Shaping an antibody to fit L-rhamnose mutarotase

A threonine in a surface loop of L-rhamnose mutarotase from Verminephrobacter eiseniae is the landmark of this binding site, touched by both chains of the starting antibody Fv. Beside the loop lies a helical patch that mixes charged and nonpolar residues. The complexes described here are computer models, so every contact and binding outcome is a prediction rather than a measurement.

Target: MSTEKVAFRMFLIPGCAAEYQRRHAAIWPELSALLRAAGVSDYSIYLDQEHHVLFATLRRSRAHGMDALPAHPVMRRWWAHMADIMRYGTDGTPIVEPLPCMFHMD

Starting antibody: VH: QVQLVQSGAEVKKPGASVKVSCKAFGYTFTGFLMHWVRQAPGQGLEWVGWINPLNGKTRYAQKFQGRVTMTRDTSISTAYMELSRLRSDDTAVYYCARFGSSSYYDPDYYWGQGTMVTVSS VL: DIQMTQSPSSVSASVGDRVTIACQASQSISKYLNWYQQRPGKAPQLLIYKASTLQSGVPSRFSGSGSGTDFTLTINSLQPEDFATYYCQQDYNSLATFGGGTKLEIK

This is the structural model for those sequences.
Amino acid sequence: MSTEKVAFRMFLIPGCAAEYQRRHAAIWPELSALLRAAGVSDYSIYLDQEHHVLFATLRRSRAHGMDALPAHPVMRRWWAHMADIMRYGTDGTPIVEPLPCMFHMD
Amino acid sequence: QVQLVQSGAEVKKPGASVKVSCKAFGYTFTGFLMHWVRQAPGQGLEWVGWINPLNGKTRYAQKFQGRVTMTRDTSISTAYMELSRLRSDDTAVYYCARFGSSSYYDPDYYWGQGTMVTVSS
Amino acid sequence: DIQMTQSPSSVSASVGDRVTIACQASQSISKYLNWYQQRPGKAPQLLIYKASTLQSGVPSRFSGSGSGTDFTLTINSLQPEDFATYYCQQDYNSLATFGGGTKLEIK
């Protein structure tokens, strides 16, 4: 099964690192299931504490369903749930900046 | 199929309050911010604020802080905006709007039909 | 609050002309700027998001450019249906601040 690795960054409101971590420790089972059904695996989020930047990496199947996630009620509810501690656009989703892959080694 | 239906026009005297409603159809109400934007006759668009229907949290433009209250009733998928201590310069069409996307990169913006609020002595 | 300044406030032009509308943010908003068209008596409609990406169904004569604080909407080969008012709007911090608008009048 072919997968690809992607990376992106998001932006945390200063002072909210502990709360961000706490909410993800209590991630909704239905959100985890949704992400897996969309072909997402090996999803990690790292924090640059000094700059309040979240760096995410994940693997996704090449036939992934991630582009449909913004329409899914569970995904929308999760984004609404997180909105007070992250930088968001007017659409109620996190500001996300894709990062190009500069090197990969198996 | 997404639709935002607002309450009817209001005429108010200075010093009164007005409460405008916006009923949402065709999408998960709690999954998107609900914005309020007004437009005075012959003037530009002015953002008033938003409410997060999931948890009721709000953000207001500084100009309206202290005079506007946004609420919602999730049981009937309805958002409300109340503006108090009305002045003649609050005369405007008030829109609710959902700024959201059904895909990651293709935003779907929906606006209510607008509610005319007229403040006159 | 982030302030958005548009210029000019109005412009008169002929069919076939190229029109350029400017928008300036009071602080950097990266590329998070939207452009709207509003016809008289109608709600605004999105033309461009993320500074330069055309909304589905928007004619290719519309284009957007810029990042940081300075942004431009360009209409190449103006058509009669482009008579409208145009607004920029920052999309950087969920506070949907609009510019003052530019009224485009067809000669």

Numbering runs sequentially along each chain, not by an antibody scheme, making that threonine the target's Thr90. Each mutant is built on and compared with the baseline, the best design so far.

Mutant 1. Light-chain Ser94Gln lengthens a CDR-L3 residue that hydrogen-bonds to target Tyr88, backbone to backbone. The mutant is expected to be a weaker binder and is dropped. Glutamine keeps that bond, rests against Tyr88 and bonds to the backbone of target Ala83. However, the antibody shifts and loses heavy-chain contacts with target Arg76 and Gly92, which may outweigh the local gain.

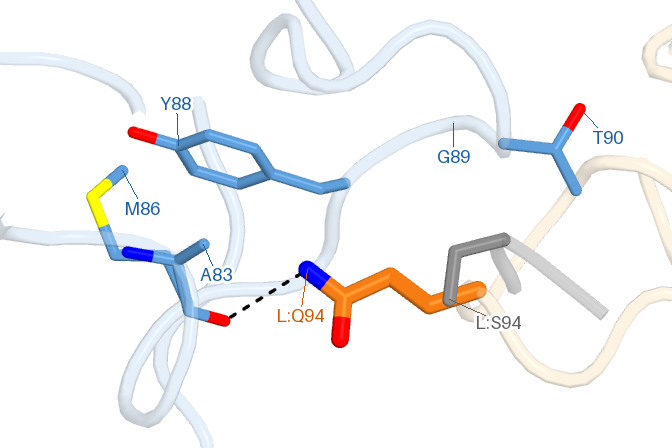
Light-chain Ser94Gln is shown with the old side chain gray, the new one orange, and target residues including Ala83 and Tyr88 blue. These views use one predicted model apiece and draw its polar contacts as dashes; the text follows the consensus of the predictions, so the two can differ.

Mutant 2. Heavy-chain Ser103Asp puts a negative charge at a CDR-H3 position with no lasting target contact. Predicted binding is about the same, so the baseline stays. Although neighboring heavy-chain Tyr104 gains hydrogen bonds to target Arg76 and Asp91, the aspartate finds no partner, which may be why it matters little.

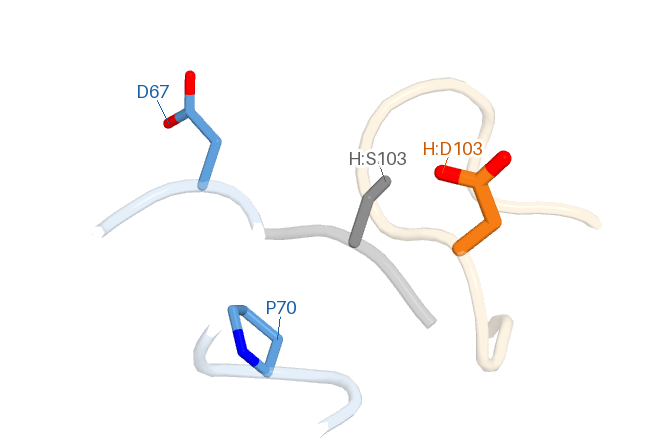
Heavy-chain Ser103Asp is shown with target Asp67 and Pro70.

Mutant 3. Heavy-chain Gly31Leu and Tyr104Leu replace a glycine whose backbone bonds to target Arg76 and a ring lying against target Pro70 and Trp79. The pair is computed to be roughly neutral and is not kept. Heavy-chain Leu31 retains the bond and touches target Pro73, Arg76 and Arg77, while heavy-chain Leu104 holds only Pro70.

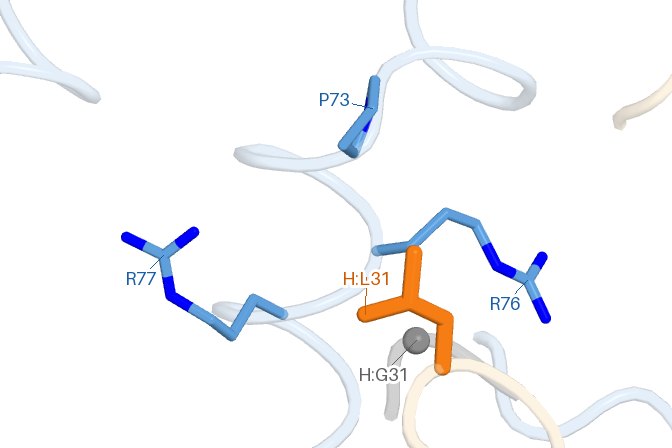
Heavy-chain Gly31Leu appears with target Pro73, Arg76 and Arg77.

Mutant 4. Light-chain Tyr32Trp, Asp91Tyr and Asn93Phe all add bulk. The tyrosine touches target Ile95, the aspartate hydrogen-bonds to target Thr90, and the asparagine grazes target Tyr88. A far weaker binder is expected, and the baseline stands. No reliable binding geometry emerges, so crowding around Thr90 is only a guess at the cause.

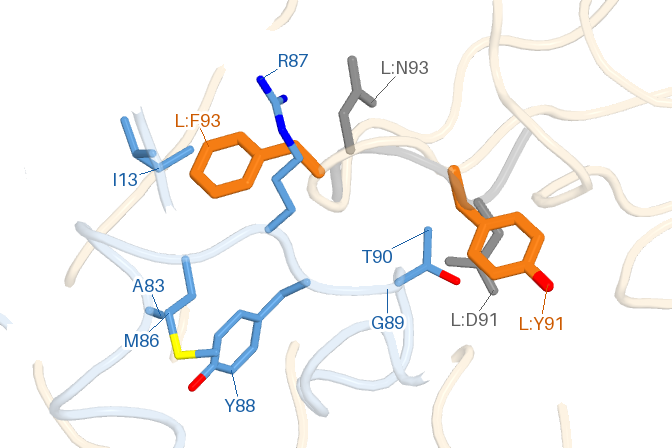
Light-chain Asn93Phe and Asp91Tyr appear with target Arg87, Tyr88 and Thr90.

Mutant 5. Heavy-chain Leu33Tyr alters a CDR-H1 contact with target Gly92, while heavy-chain Ser103Gln extends an unengaged serine. This combination is computed to be unfavorable and is discarded. Tyrosine adds contact with target Ala83, and glutamine brushes target Pro94 through Val96. Meanwhile, target Arg76 loses its bond to heavy-chain Gly31 and ends up near heavy-chain Arg98, so charge repulsion may contribute.

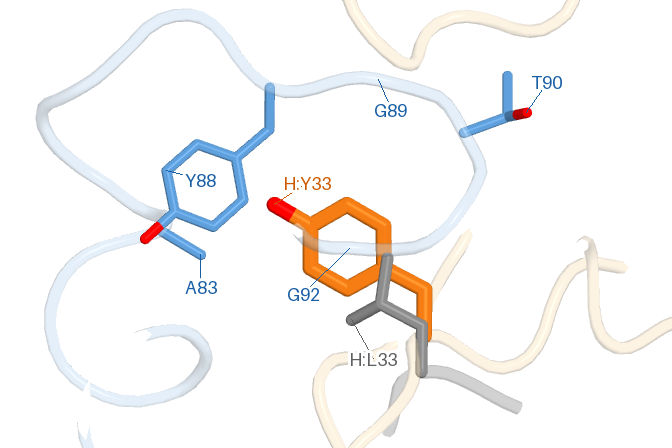
Heavy-chain Leu33Tyr is drawn with target Ala83, Tyr88 and Gly92.

Mutant 6. Heavy-chain Gly31Leu, now alone, replaces the glycine bonded to target Arg76. The prediction hardly moves, and glycine stays. Leucine lies along target Arg76 and Arg77, but the backbone bond disappears, suggesting an even trade.

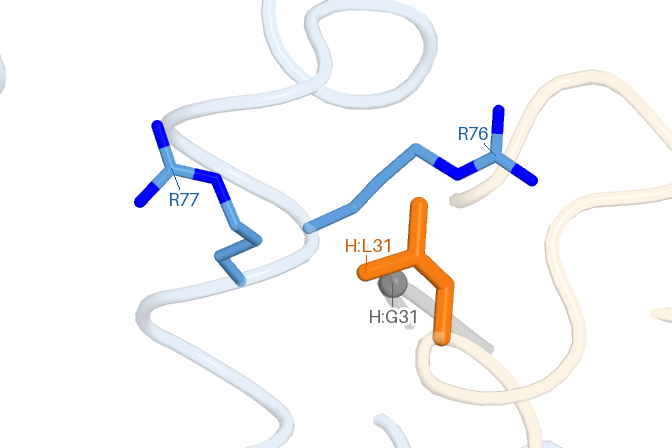
Heavy-chain Gly31Leu is drawn with target Arg76 and Arg77.

Mutant 7. Heavy-chain Leu33Trp enlarges the residue on target Gly92, and light-chain Asp91Ser shrinks the one hydrogen-bonded to target Thr90. The result is expected to be a slightly stronger binder and becomes the baseline. Tryptophan spans target Ala83, Tyr88 and Gly92, while serine touches Thr90 without the aspartate's bonds. A broad ring plausibly suits the exposed backbone around a glycine, though either change could supply the gain.

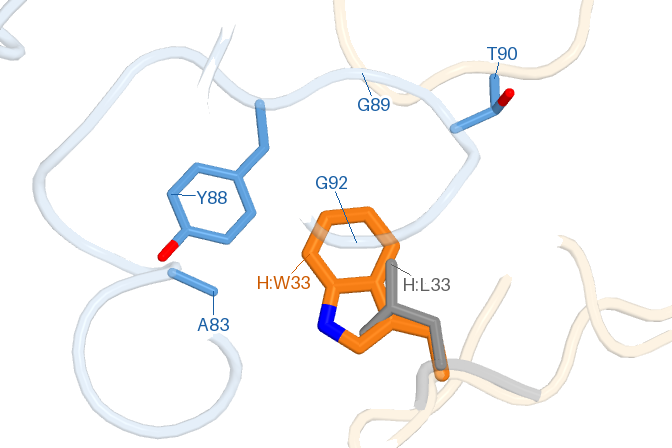
Heavy-chain Leu33Trp is shown with target Ala83, Tyr88 and Gly92.

Mutant 8. Heavy-chain Trp33Leu removes the ring covering target Ala83, Tyr88 and Gly92, and heavy-chain Ser103Tyr replaces a serine skimming target Asp67. Together they are computed to be unfavorable, and neither is kept. Leucine reaches only Gly92, while tyrosine meets target Val96 and Pro98. That new packing probably fails to repay the loss of tryptophan.

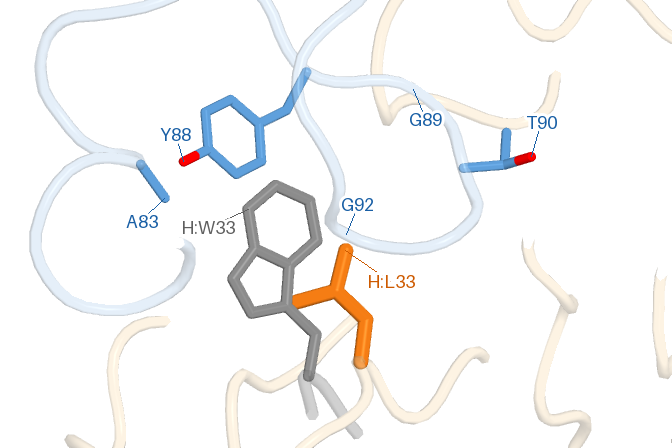
Heavy-chain Trp33Leu is shown with target Ala83, Tyr88 and Gly92.

Mutant 9. Heavy-chain Leu54Tyr and Lys57Tyr accompany light-chain Tyr92Ile. On the target, the leucine touches Ala80 and His81, the lysine salt-bridges Asp84, and the light-chain tyrosine bonds to Arg87 and touches Ile95. Expected binding is little changed, leaving the baseline in place. The new rings keep their predecessors' partners, minus the salt bridge, and isoleucine makes only glancing contact. Heavy-chain gains elsewhere may offset these losses.

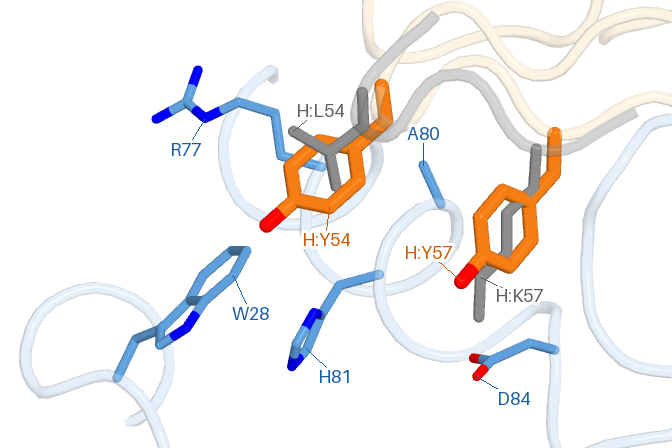
Heavy-chain Leu54Tyr and Lys57Tyr appear with target Ala80, His81 and Asp84.

Mutant 10. Heavy-chain Phe32Tyr adds a hydroxyl to the ring against target Arg76, and light-chain Ser91Arg replaces a small contact with target Thr90. The pair is computed to be strongly unfavorable and is set aside. The modeled complex is too uncertain to assign contacts. Arginine may be too large beside Thr90, echoing the tyrosine in mutant 4, but neither is tested alone.

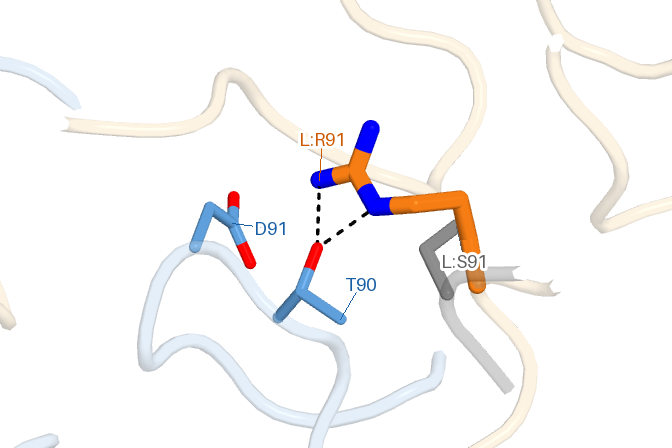
Light-chain Ser91Arg is drawn with target Thr90 and Asp91.

Mutant 11. Heavy-chain Tyr104Leu replaces a ring that, in this baseline, leans on target Asp67. The change is computed to be about neutral and is not adopted. Leucine touches both Asp67 and target Pro70, suggesting that a smaller nonpolar side chain is enough in this arrangement.

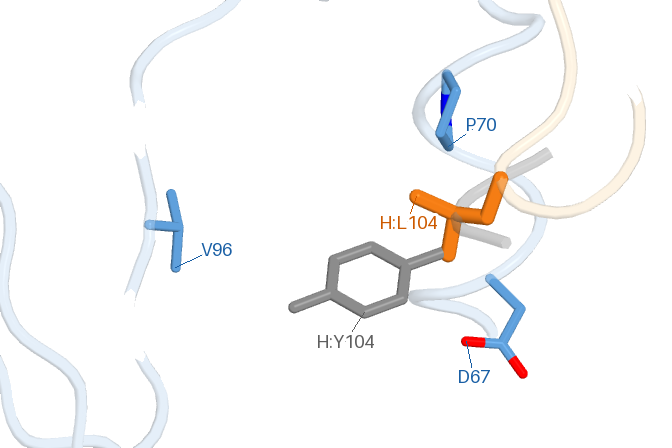
Heavy-chain Tyr104Leu appears with target Asp67, Pro70 and Val96.

Mutant 12. Heavy-chain Phe99Asn and Ser103Val come with light-chain Tyr32Val. On the target, the phenylalanine presses against Thr90, the serine skims Asp67, and the tyrosine touches Ile95 while bonding to the Val96 backbone. This mutant is expected to be a much weaker binder and is dropped. Its placement on the target is uncertain. Losing aromatic support along the loop is a plausible cause, though the changes cannot be separated.

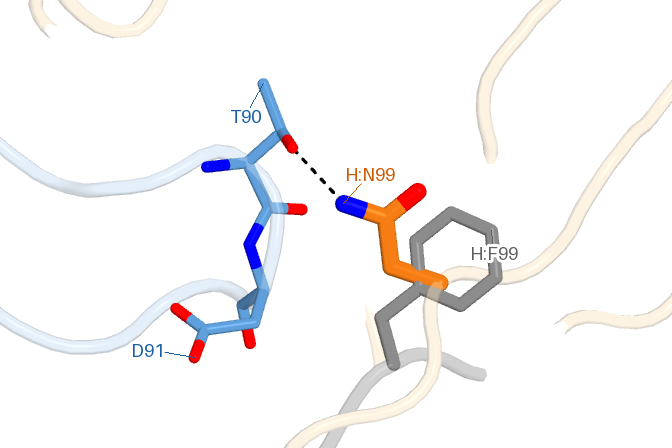
Heavy-chain Phe99Asn is shown with target Thr90 and Asp91.

Mutant 13. Heavy-chain Ser103Gln joins light-chain Asn93Ser and Ser94Gln. The first two old residues just reach target Asp67 and Tyr88, respectively, and the third shares a backbone bond with Tyr88. A stronger binder is expected, and all three changes enter the baseline. Light-chain Ser93 forms a backbone bond with target Thr90, light-chain Gln94 rests on Tyr88, and heavy-chain Gln103 has no stable partner. Since Ser94Gln alone is computed to be unfavorable in mutant 1, context seems to matter, perhaps because smaller neighbors let CDR-L3 settle closer.

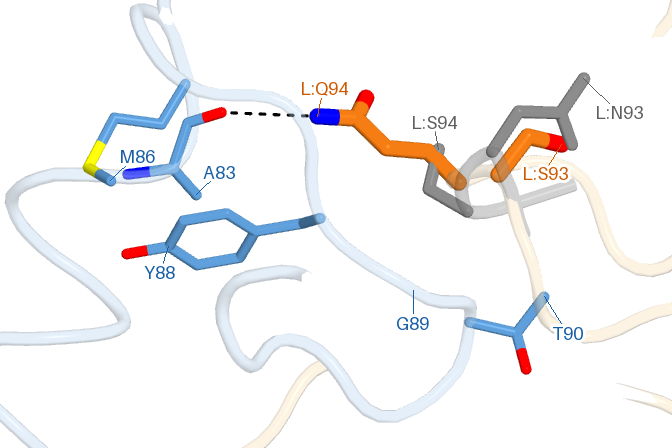
Light-chain Ser94Gln and Asn93Ser appear with target Tyr88, Gly89 and Thr90.

Mutant 14. Heavy-chain Phe32Ser and Leu54Gln make two nonpolar residues polar, the first touching target Arg76 and the second target Ala80 and His81. The changes are computed to be unfavorable and are left behind. Serine hydrogen-bonds to Arg76, and glutamine keeps only Ala80. Reduced packing is a likely cost, as is heavy-chain Arg98 approaching the similarly charged Arg76.

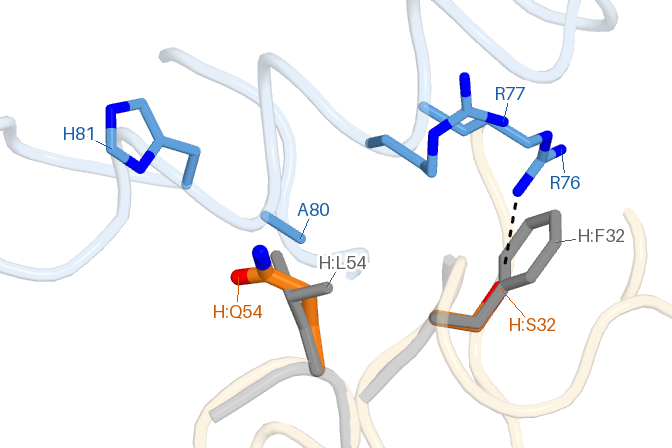
Heavy-chain Leu54Gln and Phe32Ser appear with target Arg76, Ala80 and His81.

Mutant 15. Heavy-chain Asn52Phe replaces a hydrogen-bond partner of the target Ala80 backbone, and heavy-chain Ser102Met replaces a faint contact with target Pro70. Predicted binding stays level, so the baseline holds. Phenylalanine sits against Ala80 and the methionine backbone bonds to target Asp91, but heavy-chain Phe99 loses target Thr90. The gains and losses may cancel.

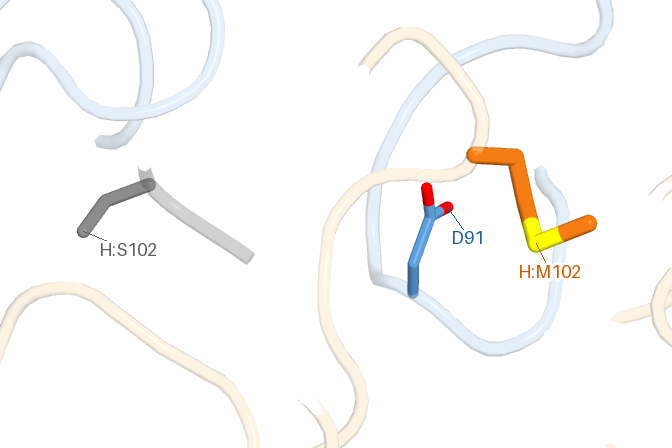
Heavy-chain Ser102Met is shown with target Asp91, the old binder overlaid on the new pose.

Mutant 16. Heavy-chain Ser102Glu brings a negative charge to that same position at the edge of target Pro70. The change is computed to be favorable and is carried into the baseline. Glutamate makes no persistent contact, so direct interactions do not explain the gain. It may act by reshaping CDR-H3, since heavy-chain Gln103 and Tyr104 now lie against target Thr93, and Tyr104 also reaches target Trp79.

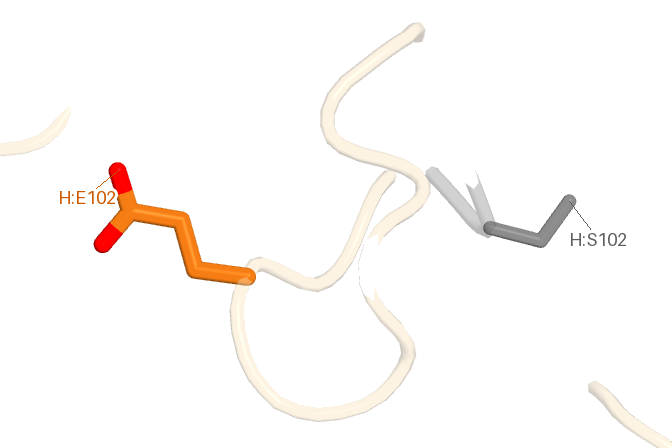
Heavy-chain Ser102Glu is shown with the old binder overlaid on the new pose and no target residue near enough to draw.

Mutant 17. Heavy-chain Tyr104Leu returns, with the ring now nestled among target Pro70, Arg76, Trp79 and Thr93. This time a weaker binder is expected, and tyrosine stays. Leucine keeps all but Arg76, while packing elsewhere on target Thr90 and Arg87 slips. The contrast with mutant 11 suggests that the ring matters more once it occupies this fuller niche.

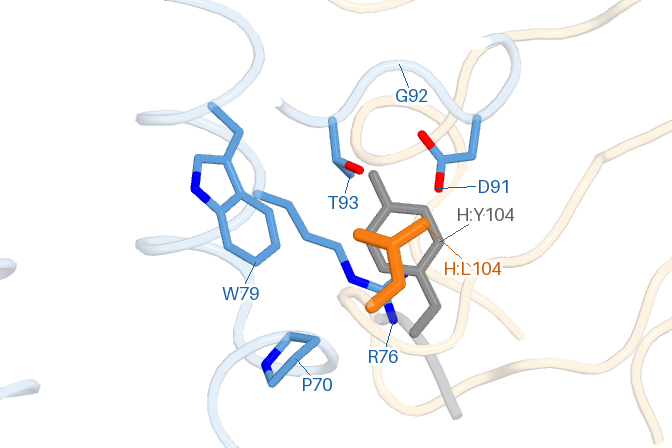
Heavy-chain Tyr104Leu is drawn with target Pro70, Arg76, Trp79 and Thr93.

Mutant 18. Heavy-chain Gly31Leu, Tyr104Leu and Pro107Tyr replace a glycine grazing target Arg76, that same nestled ring, and a proline with no regular target contact. The set is computed to be roughly neutral and is not retained. Heavy-chain Leu104 touches only target Pro70, and the new tyrosine finds no partner. Heavy-chain Leu31 meets target Pro73 and bonds to Arg76 through its backbone, possibly compensating for the missing ring.

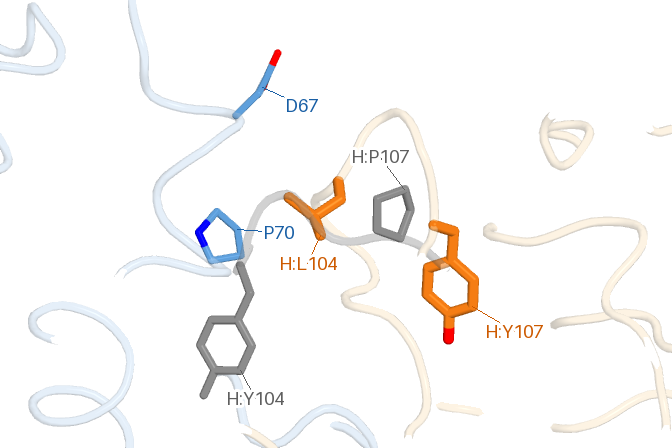
Heavy-chain Tyr104Leu and Pro107Tyr appear with target Asp67 and Pro70, the old binder overlaid on the new pose.

Mutant 19. Heavy-chain Trp33Leu is combined with light-chain Tyr92Phe and Gln94Ser. On the target, the tryptophan covers Thr90 and Gly92, the tyrosine Arg87 and Ile95, and the glutamine Tyr88. The mutant is expected to be a far weaker binder, so the baseline remains. Phenylalanine preserves its packing, but leucine holds only Gly92 and serine only a backbone bond to Tyr88. Light-chain Ser91 also loses its bond to Thr90, pointing to a looser fit around the whole loop.

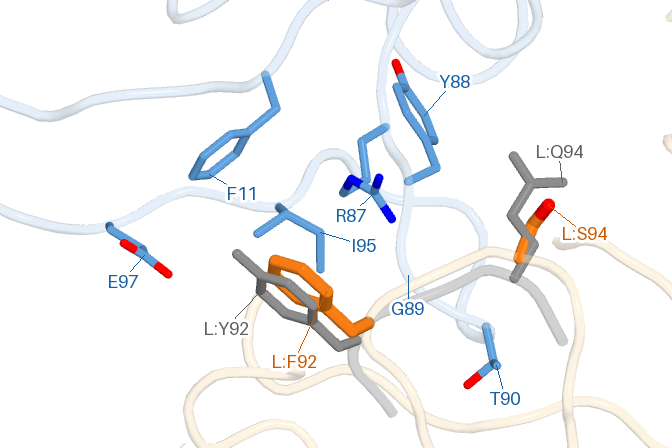
Light-chain Tyr92Phe and Gln94Ser appear with target Arg87, Tyr88 and Ile95.

The best design is mutant 16, which carries heavy-chain Leu33Trp, Ser102Glu and Ser103Gln with light-chain Asp91Ser, Asn93Ser and Ser94Gln. It is expected to be a far stronger binder than the starting antibody, although confidence in its modeled interface is moderate.

Final antibody: VH: QVQLVQSGAEVKKPGASVKVSCKAFGYTFTGFWMHWVRQAPGQGLEWVGWINPLNGKTRYAQKFQGRVTMTRDTSISTAYMELSRLRSDDTAVYYCARFGSEQYYDPDYYWGQGTMVTVSS VL: DIQMTQSPSSVSASVGDRVTIACQASQSISKYLNWYQQRPGKAPQLLIYKASTLQSGVPSRFSGSGSGTDFTLTINSLQPEDFATYYCQQSYSQLATFGGGTKLEIK

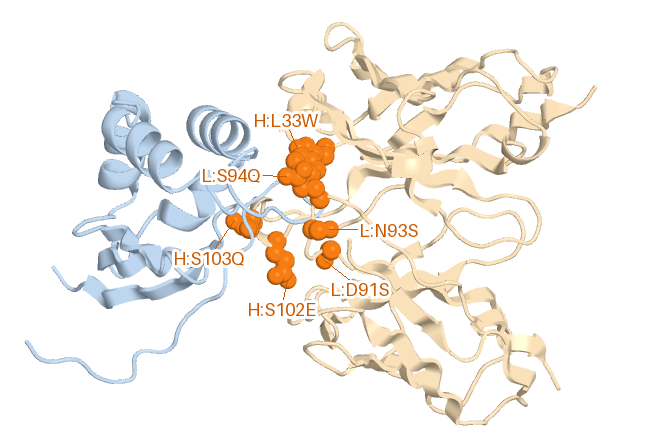
The whole final complex is shown with the target pale blue, the binder pale orange, and side chains that differ from the start as orange spheres.

Against this target, the predictions favor enclosing the Thr90 loop with rings and backbone hydrogen bonds. Heavy-chain Trp33, His35 and Phe99 surround the threonine, and the small light-chain Ser91 and Ser93 bond to its backbone. Alongside those serines, light-chain Gln94 fits against target Tyr88. Light-chain Tyr32 and Tyr92 cover target Ile95.

On the helical side, the predictions favor nonpolar residues at heavy-chain positions 32 and 54, with heavy-chain Tyr104 among target Pro70, Arg76 and Trp79, and heavy-chain Tyr105 bonding to target Asp67. Polar heavy-chain Ser101 and Gln103 tie CDR-H3 to target Asp91 and Thr93, while glutamate at heavy-chain position 102 appears to help indirectly.

The warnings come mostly from combined changes, so they are less certain for any one position. The predictions argue against bulky residues at light-chain position 91, stripping aromatic rings from around the target loop, and arrangements that bring heavy-chain Arg98 near target Arg76. They favor an added contact only when the rest of the interface can accommodate it.